# Side-chain swaps in a minibinder against a GCN5-related N-acetyltransferase

The target is a GCN5-related N-acetyltransferase from Bacteroidota.

Target sequence: MNITIRKGVEADYPAIIELIHQFALYQKTPQSVTNSAEQMKADNNLFQCFVAVDDSNRIIGYAAWFFAYFSWTGKALYLDDLYVVESARGKSIGTRLLQTVIDHARGTNCVKVRWQVSNWNKPAIAFYRKMGALIDDVEMNCHFELRH

Starting binder sequence: SDKIVLDRMDMLLFLIRRLAQVVVSEEGRELLQELEAIHGTGEAPSAARLDRLIDRLARVARREIAAQEADQRQRSRQ

A model of the two together, with the target as the first chain:
């Protein structure tokens, strides 16, 4: 299988939303997906992605991200999702997506790449620390739901 | 639920790429060859083996970076 990593474009959004739904099923939280391809197109100044594409031009993985500005540290790239379809796992496609995100953050003068990991996911936490990531376990996420 | 999903083959390739950026010593080259051989099998290492490989990489990479810095300082004196 020959895999290409490229920037996702609006024409990709229906396929990407399909993978987002598959990911939510994998996470056993399908009701959490309230976005749509139409919403993503309307918000394309915020939503950004890289996609992994196979020999048949099918999207088999994605990394969803956005630029953020943190008042204390400046410009960052926030990595929201990284997912590879089950049939394409074990081929290091996830690392190729992650590296593309990191390289893009460097090339656009970000001071960091940020993401989240669940506190129960000890293997991932250990890996991220050994890679040199700083993991802050003091602050908790807070949000109000503003939709029905 | 974690939204960043990396499997152990992903982790192994990331280690390979990180080491390849800094390798200058025979020890570093030997570790890189070992990691590449494991990755080339297409079979994910066990969690315990991967943890040991990550620990070895951290130690070797620290020494490789120190060696590169010393070499750069020597070249800058010319």
């Amino acid at each position: 299988m020959n895999i290409t990593i490229r920037k996702g474009v609006e024409a990709d959004y229906p396929a990407i939303i399909e993978l987002i739904h598959q990911f939510a099923l994998y996470q056993k939280t399908p009701q959490s997906v309230t976005n749509s391809a139409e919403q993503m197109k309307a918000d394309n100044n915020l939503f950004q992605c890289f996609v992994a594409v196979d020999d048949s031009n099918r999207i088999i993985g994605y990394a969803a991200w956005f630029f953020a500005y943190f008042s204390w540290t400046g410009k960052a790239l926030y990595l929201d999702d990284l997912y590879v379809v089950e049939s394409a796992r074990g081929k290091s496609i996830g690392t190729r997506l992650l590296q593309t995100v990191i390289d893009h953050a460097r090339g656009t003068n970000c001071v960091k790449v940020r993401w989240q990991v669940s506190n129960w996911n000890k293997p991932a936490i250990a890996f991220y620390r050994k890679m040199g990531a700083l993991i802050d376990d003091v602050e908790m996420n807070c949000h109000f739901e503003l939709r029905h | 639920s974690d939204k960043i999903v990396l499997d152990r083959m992903d982790m192994l390739l990331f280690l390979i790429r990180r080491l390849a950026q800094v390798v200058v010593s025979e020890e570093g080259r030997e570790l890189l060859q070992e990691l590449e051989a494991i990755h080339g099998t297409g079979e994910a290492p066990s969690a315990a083996r991967l943890d040991r490989l990550i620990d070895r990489l951290a130690r070797v990479a620290r020494r490789e970076i120190a060696a590169q810095e010393a070499d750069q300082r020597q070249r800058s004196r010319q």

None of these binders has been made or assayed, so every structure and outcome is a prediction.

## Design 1: R17L

Replacing R17 with leucine in the binder's first helix is predicted to improve binding. The arginine only grazes target T95, R96 and Q99, whereas leucine settles against Q99. A compact nonpolar side chain probably fits this target helix better, and removing a positive charge near R96 may also help. R17L enters the parent sequence, the best so far, against which the next swap is judged.

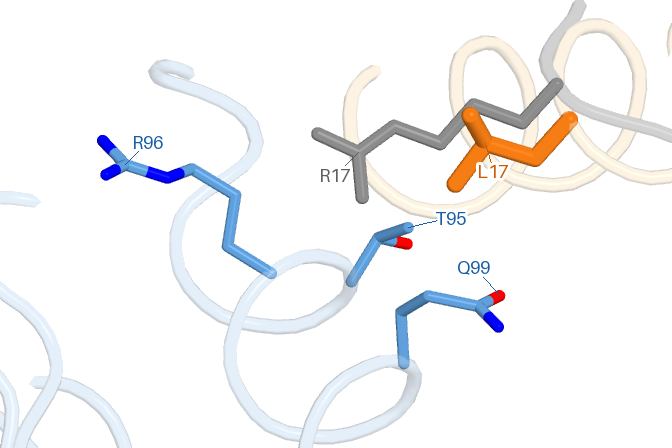
R17L beside target T95, R96 and Q99, with the old side chain in gray, the new one in orange and target residues in blue. In every panel, a dashed line is a polar contact in that particular model; a bond that most other predictions lack is treated as absent in the text.

## Design 2: A61R

Swapping A61 for arginine in the binder's third helix gives a better predicted binder. Alanine makes no lasting contact, while arginine reaches the edge of target M131 and G132. Nearby, binder A58 comes to rest on target K130. The longer reach may extend the interface, though the direct contact is light. The parent sequence now carries R17L and A61R.

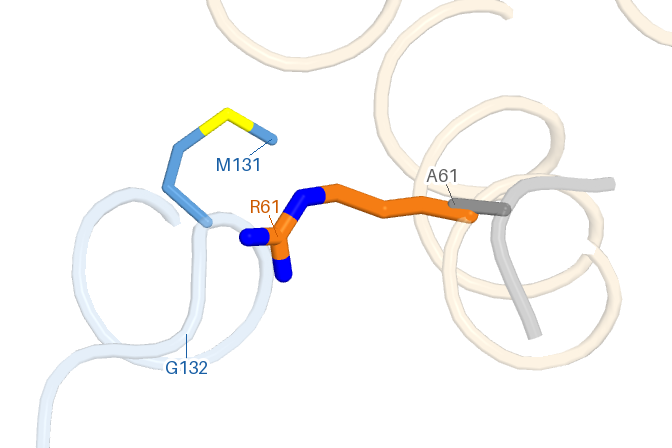
A61R with target M131 and G132.

## Design 3: L17Q

With glutamine in place of binder L17, predicted binding is weaker. Both side chains lie against target Q99, so the contacts alone do not explain the difference. One possibility is that the polar amide gives up water without earning a hydrogen bond in return. L17 stays.

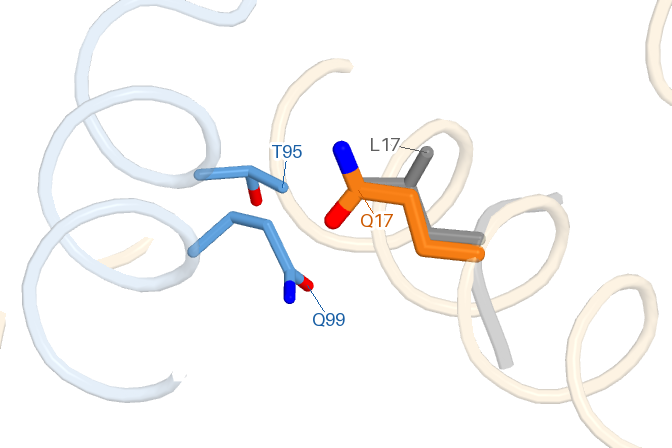
L17Q next to target T95 and Q99.

## Design 4: I54W

The I54W swap, in the binder's third helix, is inferior by the score. Tryptophan touches target F127 and K130, as isoleucine does, but the surroundings shift. Binder L15 and L57 lose target M131, and binder A58 loses K130, while binder L6 gains target L82 and F127. The large ring seems to disturb more useful packing than it creates, and the parent sequence keeps I54.

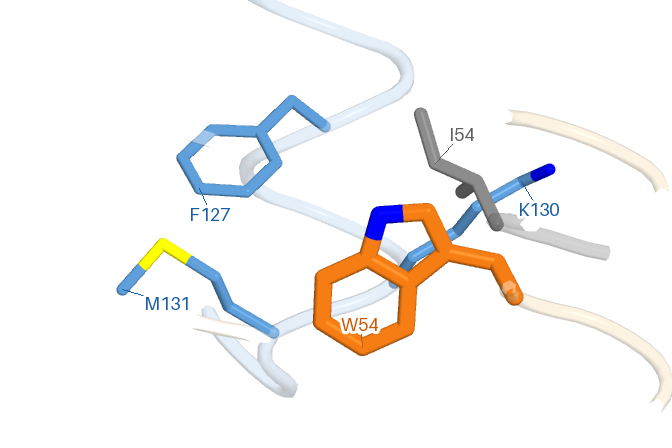
I54W among target F127, K130 and M131.

## Design 5: R61W

Tryptophan at binder position 61 makes the design less likely to bind, by the model. Arginine's light touch on target M131 and G132 disappears, and the ring finds no stable partner. Size alone therefore seems insufficient here, and a flexible chain with a polar tip may be what suits the site. R61 is retained.

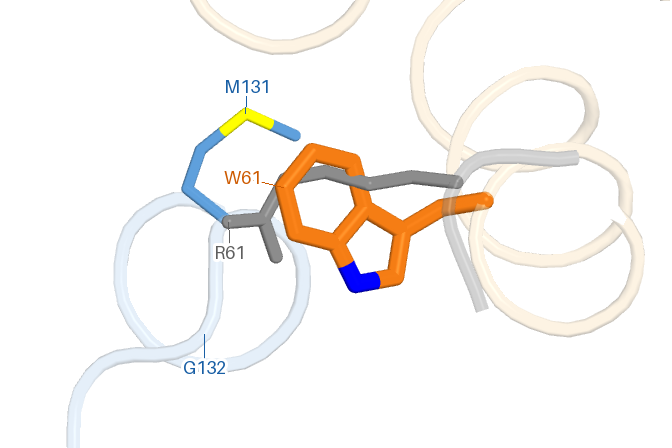
R61W with target M131 and G132.

## Design 6: L6Q

Changing L6 to glutamine, in the binder's N-terminal loop, is predicted to impair binding severely. Leucine sits against target G94, and glutamine trades that contact for a hydrogen bond to target T95. Glycine has no side chain, so a nonpolar neighbor can lie close to its backbone. The new hydrogen bond apparently cannot repay the loss of that fit. L6 remains.

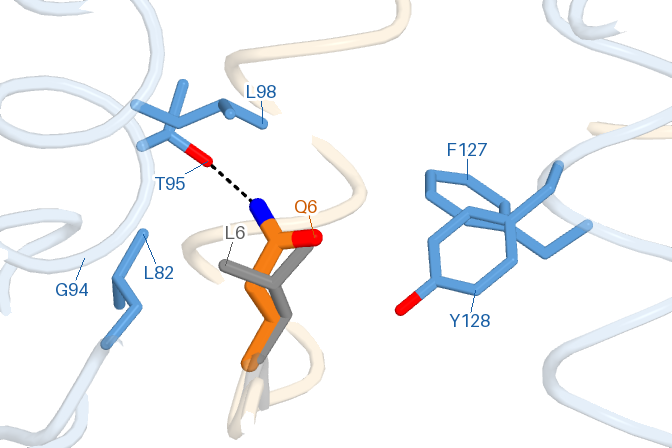
L6Q amid target L82, G94, T95, L98, F127 and Y128.

## Design 7: D2F

Near the tip of the same loop, D2F yields a poorer predicted binder. Aspartate nestles against target V117, S118 and N121, hydrogen bonding to the last two and to the backbone of S118. Phenylalanine keeps the binder's backbone hydrogen bond to target Q27 and leans on Q27, W120 and N121, but its ring cannot replace the side-chain bonds.

Binder S1 also lets go of Q27, and binder I4 of target D81. This suggests that D2 helps position the surrounding loop. The swap is dropped.

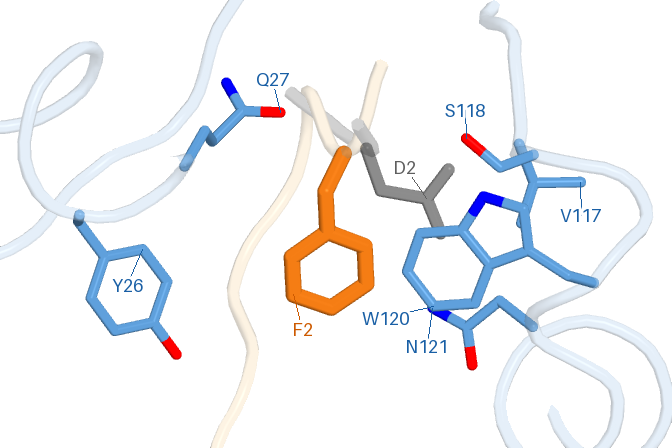
D2F near target Q27, V117, S118, W120 and N121.

## Design 8: D10L

Leucine in place of D10, at the start of the binder's first helix, is far inferior by the score. Aspartate lies on target S92 and G94 and hydrogen bonds to the backbone of I93, G94 and T95. These three begin a target helix, where exposed NH groups typically welcome a negative charge. Leucine cannot accept such bonds, a likely cause of the drop. The model cannot place this variant reliably, so its contacts are unknown. D10 stays.

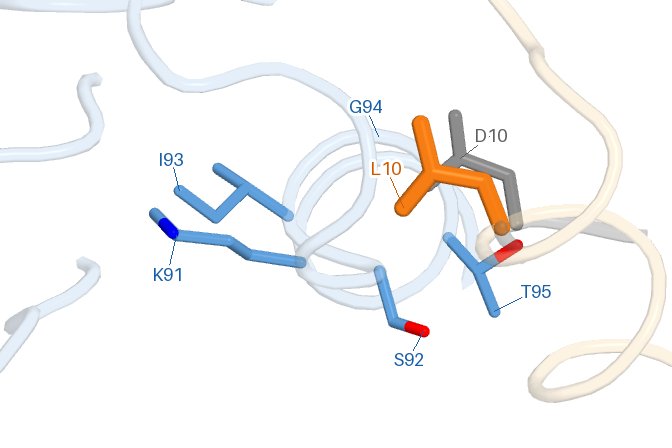
D10L laid onto the parent's pose, beside target S92, I93, G94 and T95.

## Design 9: D10N

With asparagine at binder position 10, predicted binding is much weaker. Again the binder's placement is too uncertain to read new contacts. Asparagine has nearly the shape of aspartate, but it is neutral and replaces one accepting oxygen with a donor group. Taken with D10L, this implies that the backbone of target I93 to T95 needs the carboxylate itself. The parent sequence is unchanged.

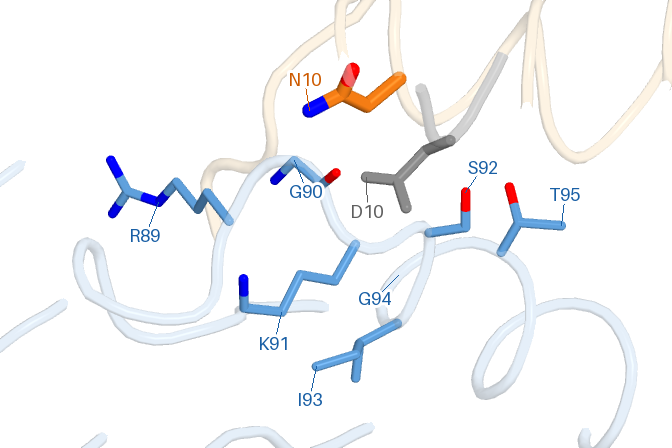
D10N overlaid on the parent's pose, with target residues R89 through T95.

## Design 10: L57Y

In the binder's third helix, L57Y leaves predicted binding about the same. Tyrosine rests on target M131 just as leucine does, and its ring and hydroxyl pick up no further partner. The swap is not carried forward.

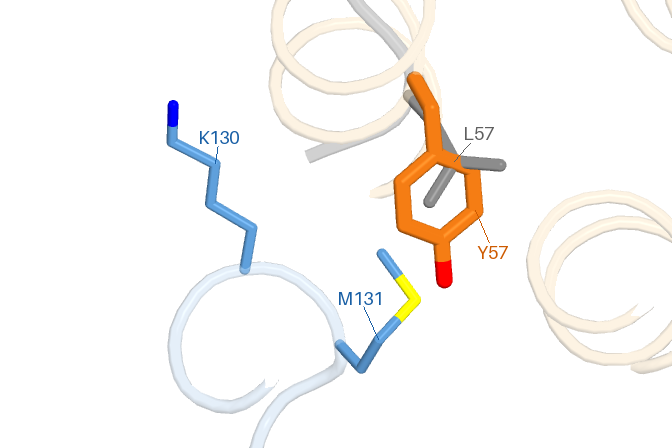
L57Y beside target K130 and M131.

## Design 11: L57V

Valine in place of binder L57 is superior by the score. Both residues contact target M131, so the contacts do not account for the gain. The shorter side chain might let the helix sit more comfortably, although tyrosine's neutral result argues against a simple size rule. L57V joins R17L and A61R in the parent sequence.

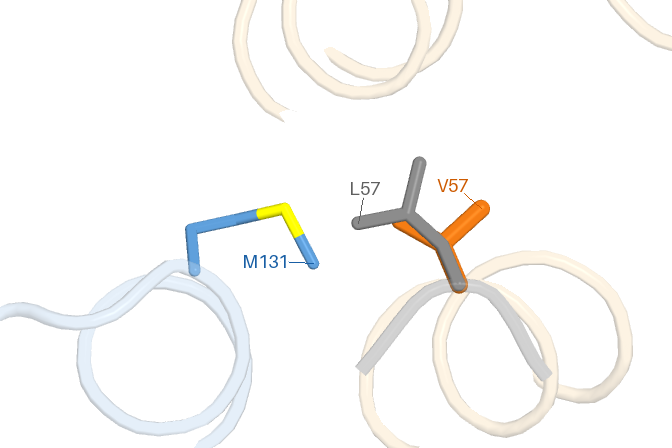
L57V next to target M131.

## Design 12: Q21E

The Q21E swap, in the binder's first helix, is about level with the parent sequence by the score. Glutamine only brushes target Q99 and R106, while glutamate forms a salt bridge with R106. However, binder R18 now lies near R106 as well. Repulsion between those arginines, or the cost of drawing charges out of water, may cancel the benefit. Q21 is kept.

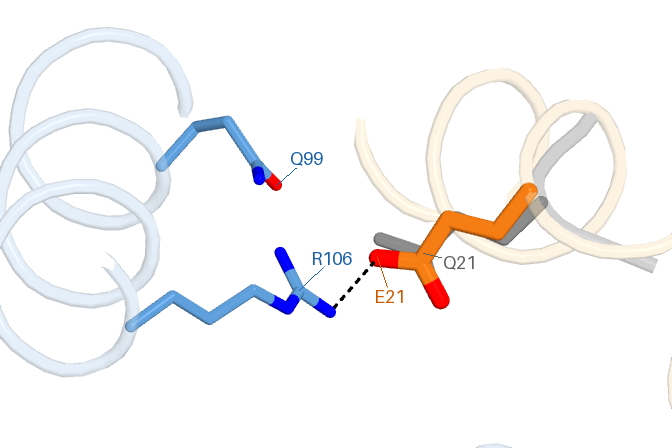
Q21E with target Q99 and R106.

## Design 13: L17D

Aspartate at binder position 17 makes a far poorer predicted binder. Leucine's packing against target Q99 gives way to glancing contact with T95 and Q99. The short, charged side chain probably pays for losing water while covering little surface. Arginine, glutamine and aspartate all rank below leucine, pointing to a nonpolar preference, and L17 remains.

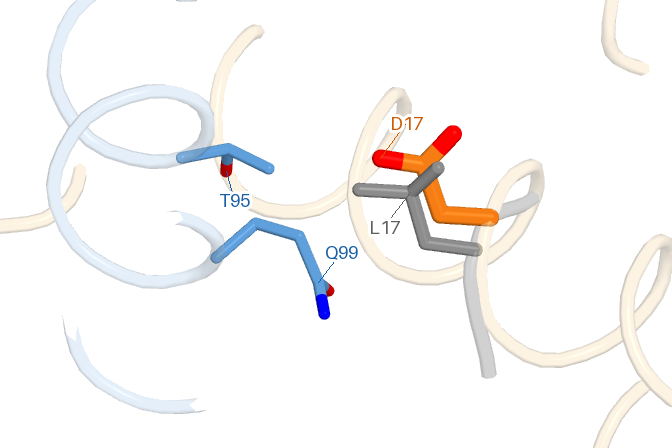
L17D beside target T95 and Q99.

## Design 14: I54G

Reducing binder I54 to glycine has little effect on predicted binding. Packing against target F127 and K130 dwindles to faint contact with K130 and M131, and binder V57 loses M131. In exchange, binder L15 reaches F127, and binder D51 forms a salt bridge and a backbone hydrogen bond with K130. These gains may offset the losses, so the site appears to tolerate a gap better than tryptophan's bulk. I54 stays.

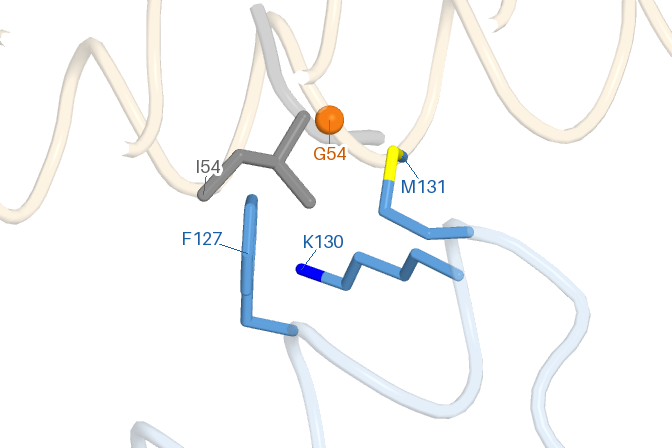
I54G among target F127, K130 and M131.

## Design 15: M9N

With M9N, at the start of the binder's first helix, the design is about as likely to bind, by the model. Asparagine preserves the contact with target G90 and the backbone hydrogen bond to target S92, and adds a bond to the backbone of G90. That addition may merely replace one with water. The parent sequence keeps M9.

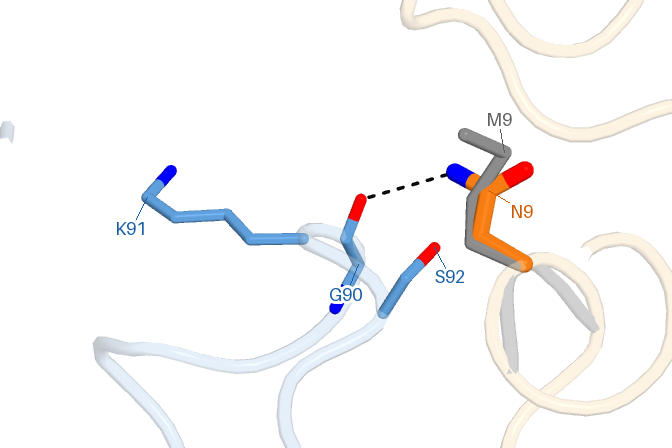
M9N along target G90, K91 and S92.

## Design 16: F14Y

Swapping F14 for tyrosine in the binder's first helix is predicted to impair binding. Either ring sits among target T95, L98, I102, F127 and M131, so no lost contact explains the result. The pocket is largely nonpolar, and tyrosine's hydroxyl is plausibly buried there without a partner. F14 is retained.

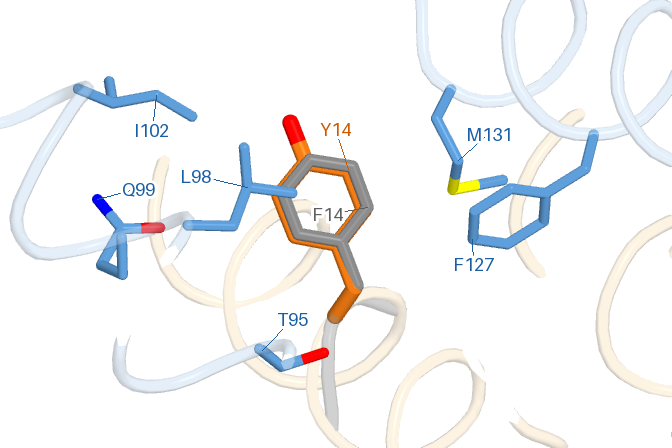
F14Y surrounded by target T95, L98, Q99, I102, F127 and M131.

## Design 17: M9E

Glutamate at binder position 9 gives a comparable predicted binder. It keeps methionine's contact with target G90 and the backbone hydrogen bond to S92, and also lies along K91 and S92. Methionine, asparagine and glutamate fare alike, suggesting that the backbone matters more here than the side chain. The swap is not adopted.

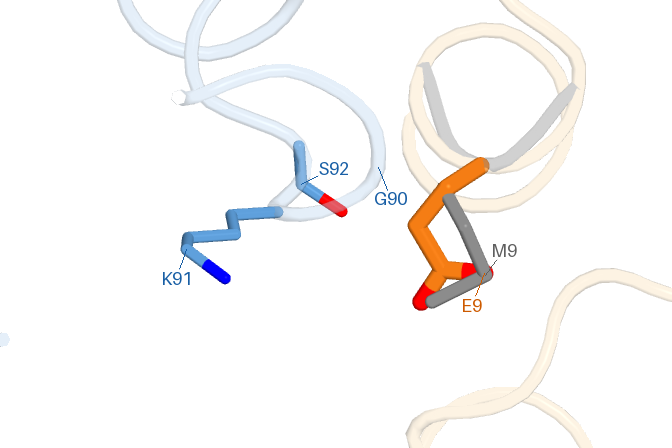
M9E along target G90, K91 and S92.

## The design with R17L, L57V and A61R

The best design overall combines these three swaps. Its predicted binding is far stronger than that of the starting sequence, and its interface is modelled with confidence.

Final binder sequence: SDKIVLDRMDMLLFLILRLAQVVVSEEGRELLQELEAIHGTGEAPSAARLDRLIDRVARVRRREIAAQEADQRQRSRQ

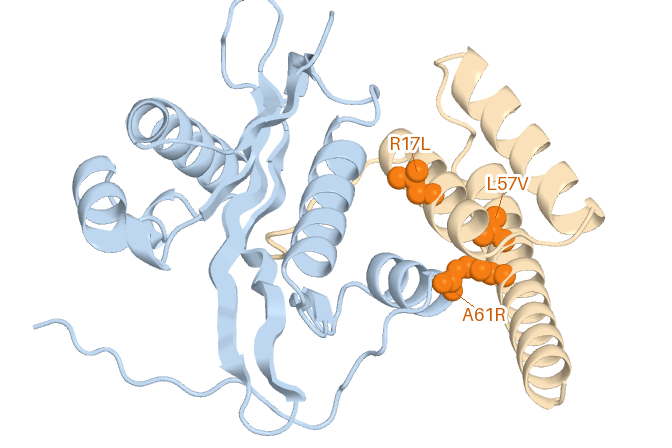
The whole final complex, with the target in pale blue, the binder in pale orange and the side chains changed by R17L, L57V and A61R as orange spheres.

## What this target wants from a binder

The predictions favor aspartate at two polar anchors: binder D10 against the backbone of target I93 to T95, and binder D2 against target S118 and N121. Between them, binder K3 forms salt bridges with target D80 and D81, binder K3 and V5 pair with the backbone of target L82, and binder I4 lies against target L79 and W115, though no swap probes these three positions.

Nonpolar side chains are favored at binder L6 over target G94, at F14 in the pocket around target L98 and F127, and at L17 against target Q99. Near target M131, the model prefers valine at binder position 57 and arginine at 61, which hydrogen bonds to the M131 backbone in the final complex. Binder positions 9 and 21 tolerate the swaps tried.

The predictions most strongly disfavor losing the carboxylate at binder position 10, or placing glutamine at 6 or aspartate at 17. They also count against phenylalanine at 2, tyrosine at 14, arginine or glutamine at 17, and tryptophan at 54 or 61. An extra hydrogen bond or salt bridge is not enough in itself to improve predicted binding, especially when it displaces nonpolar packing.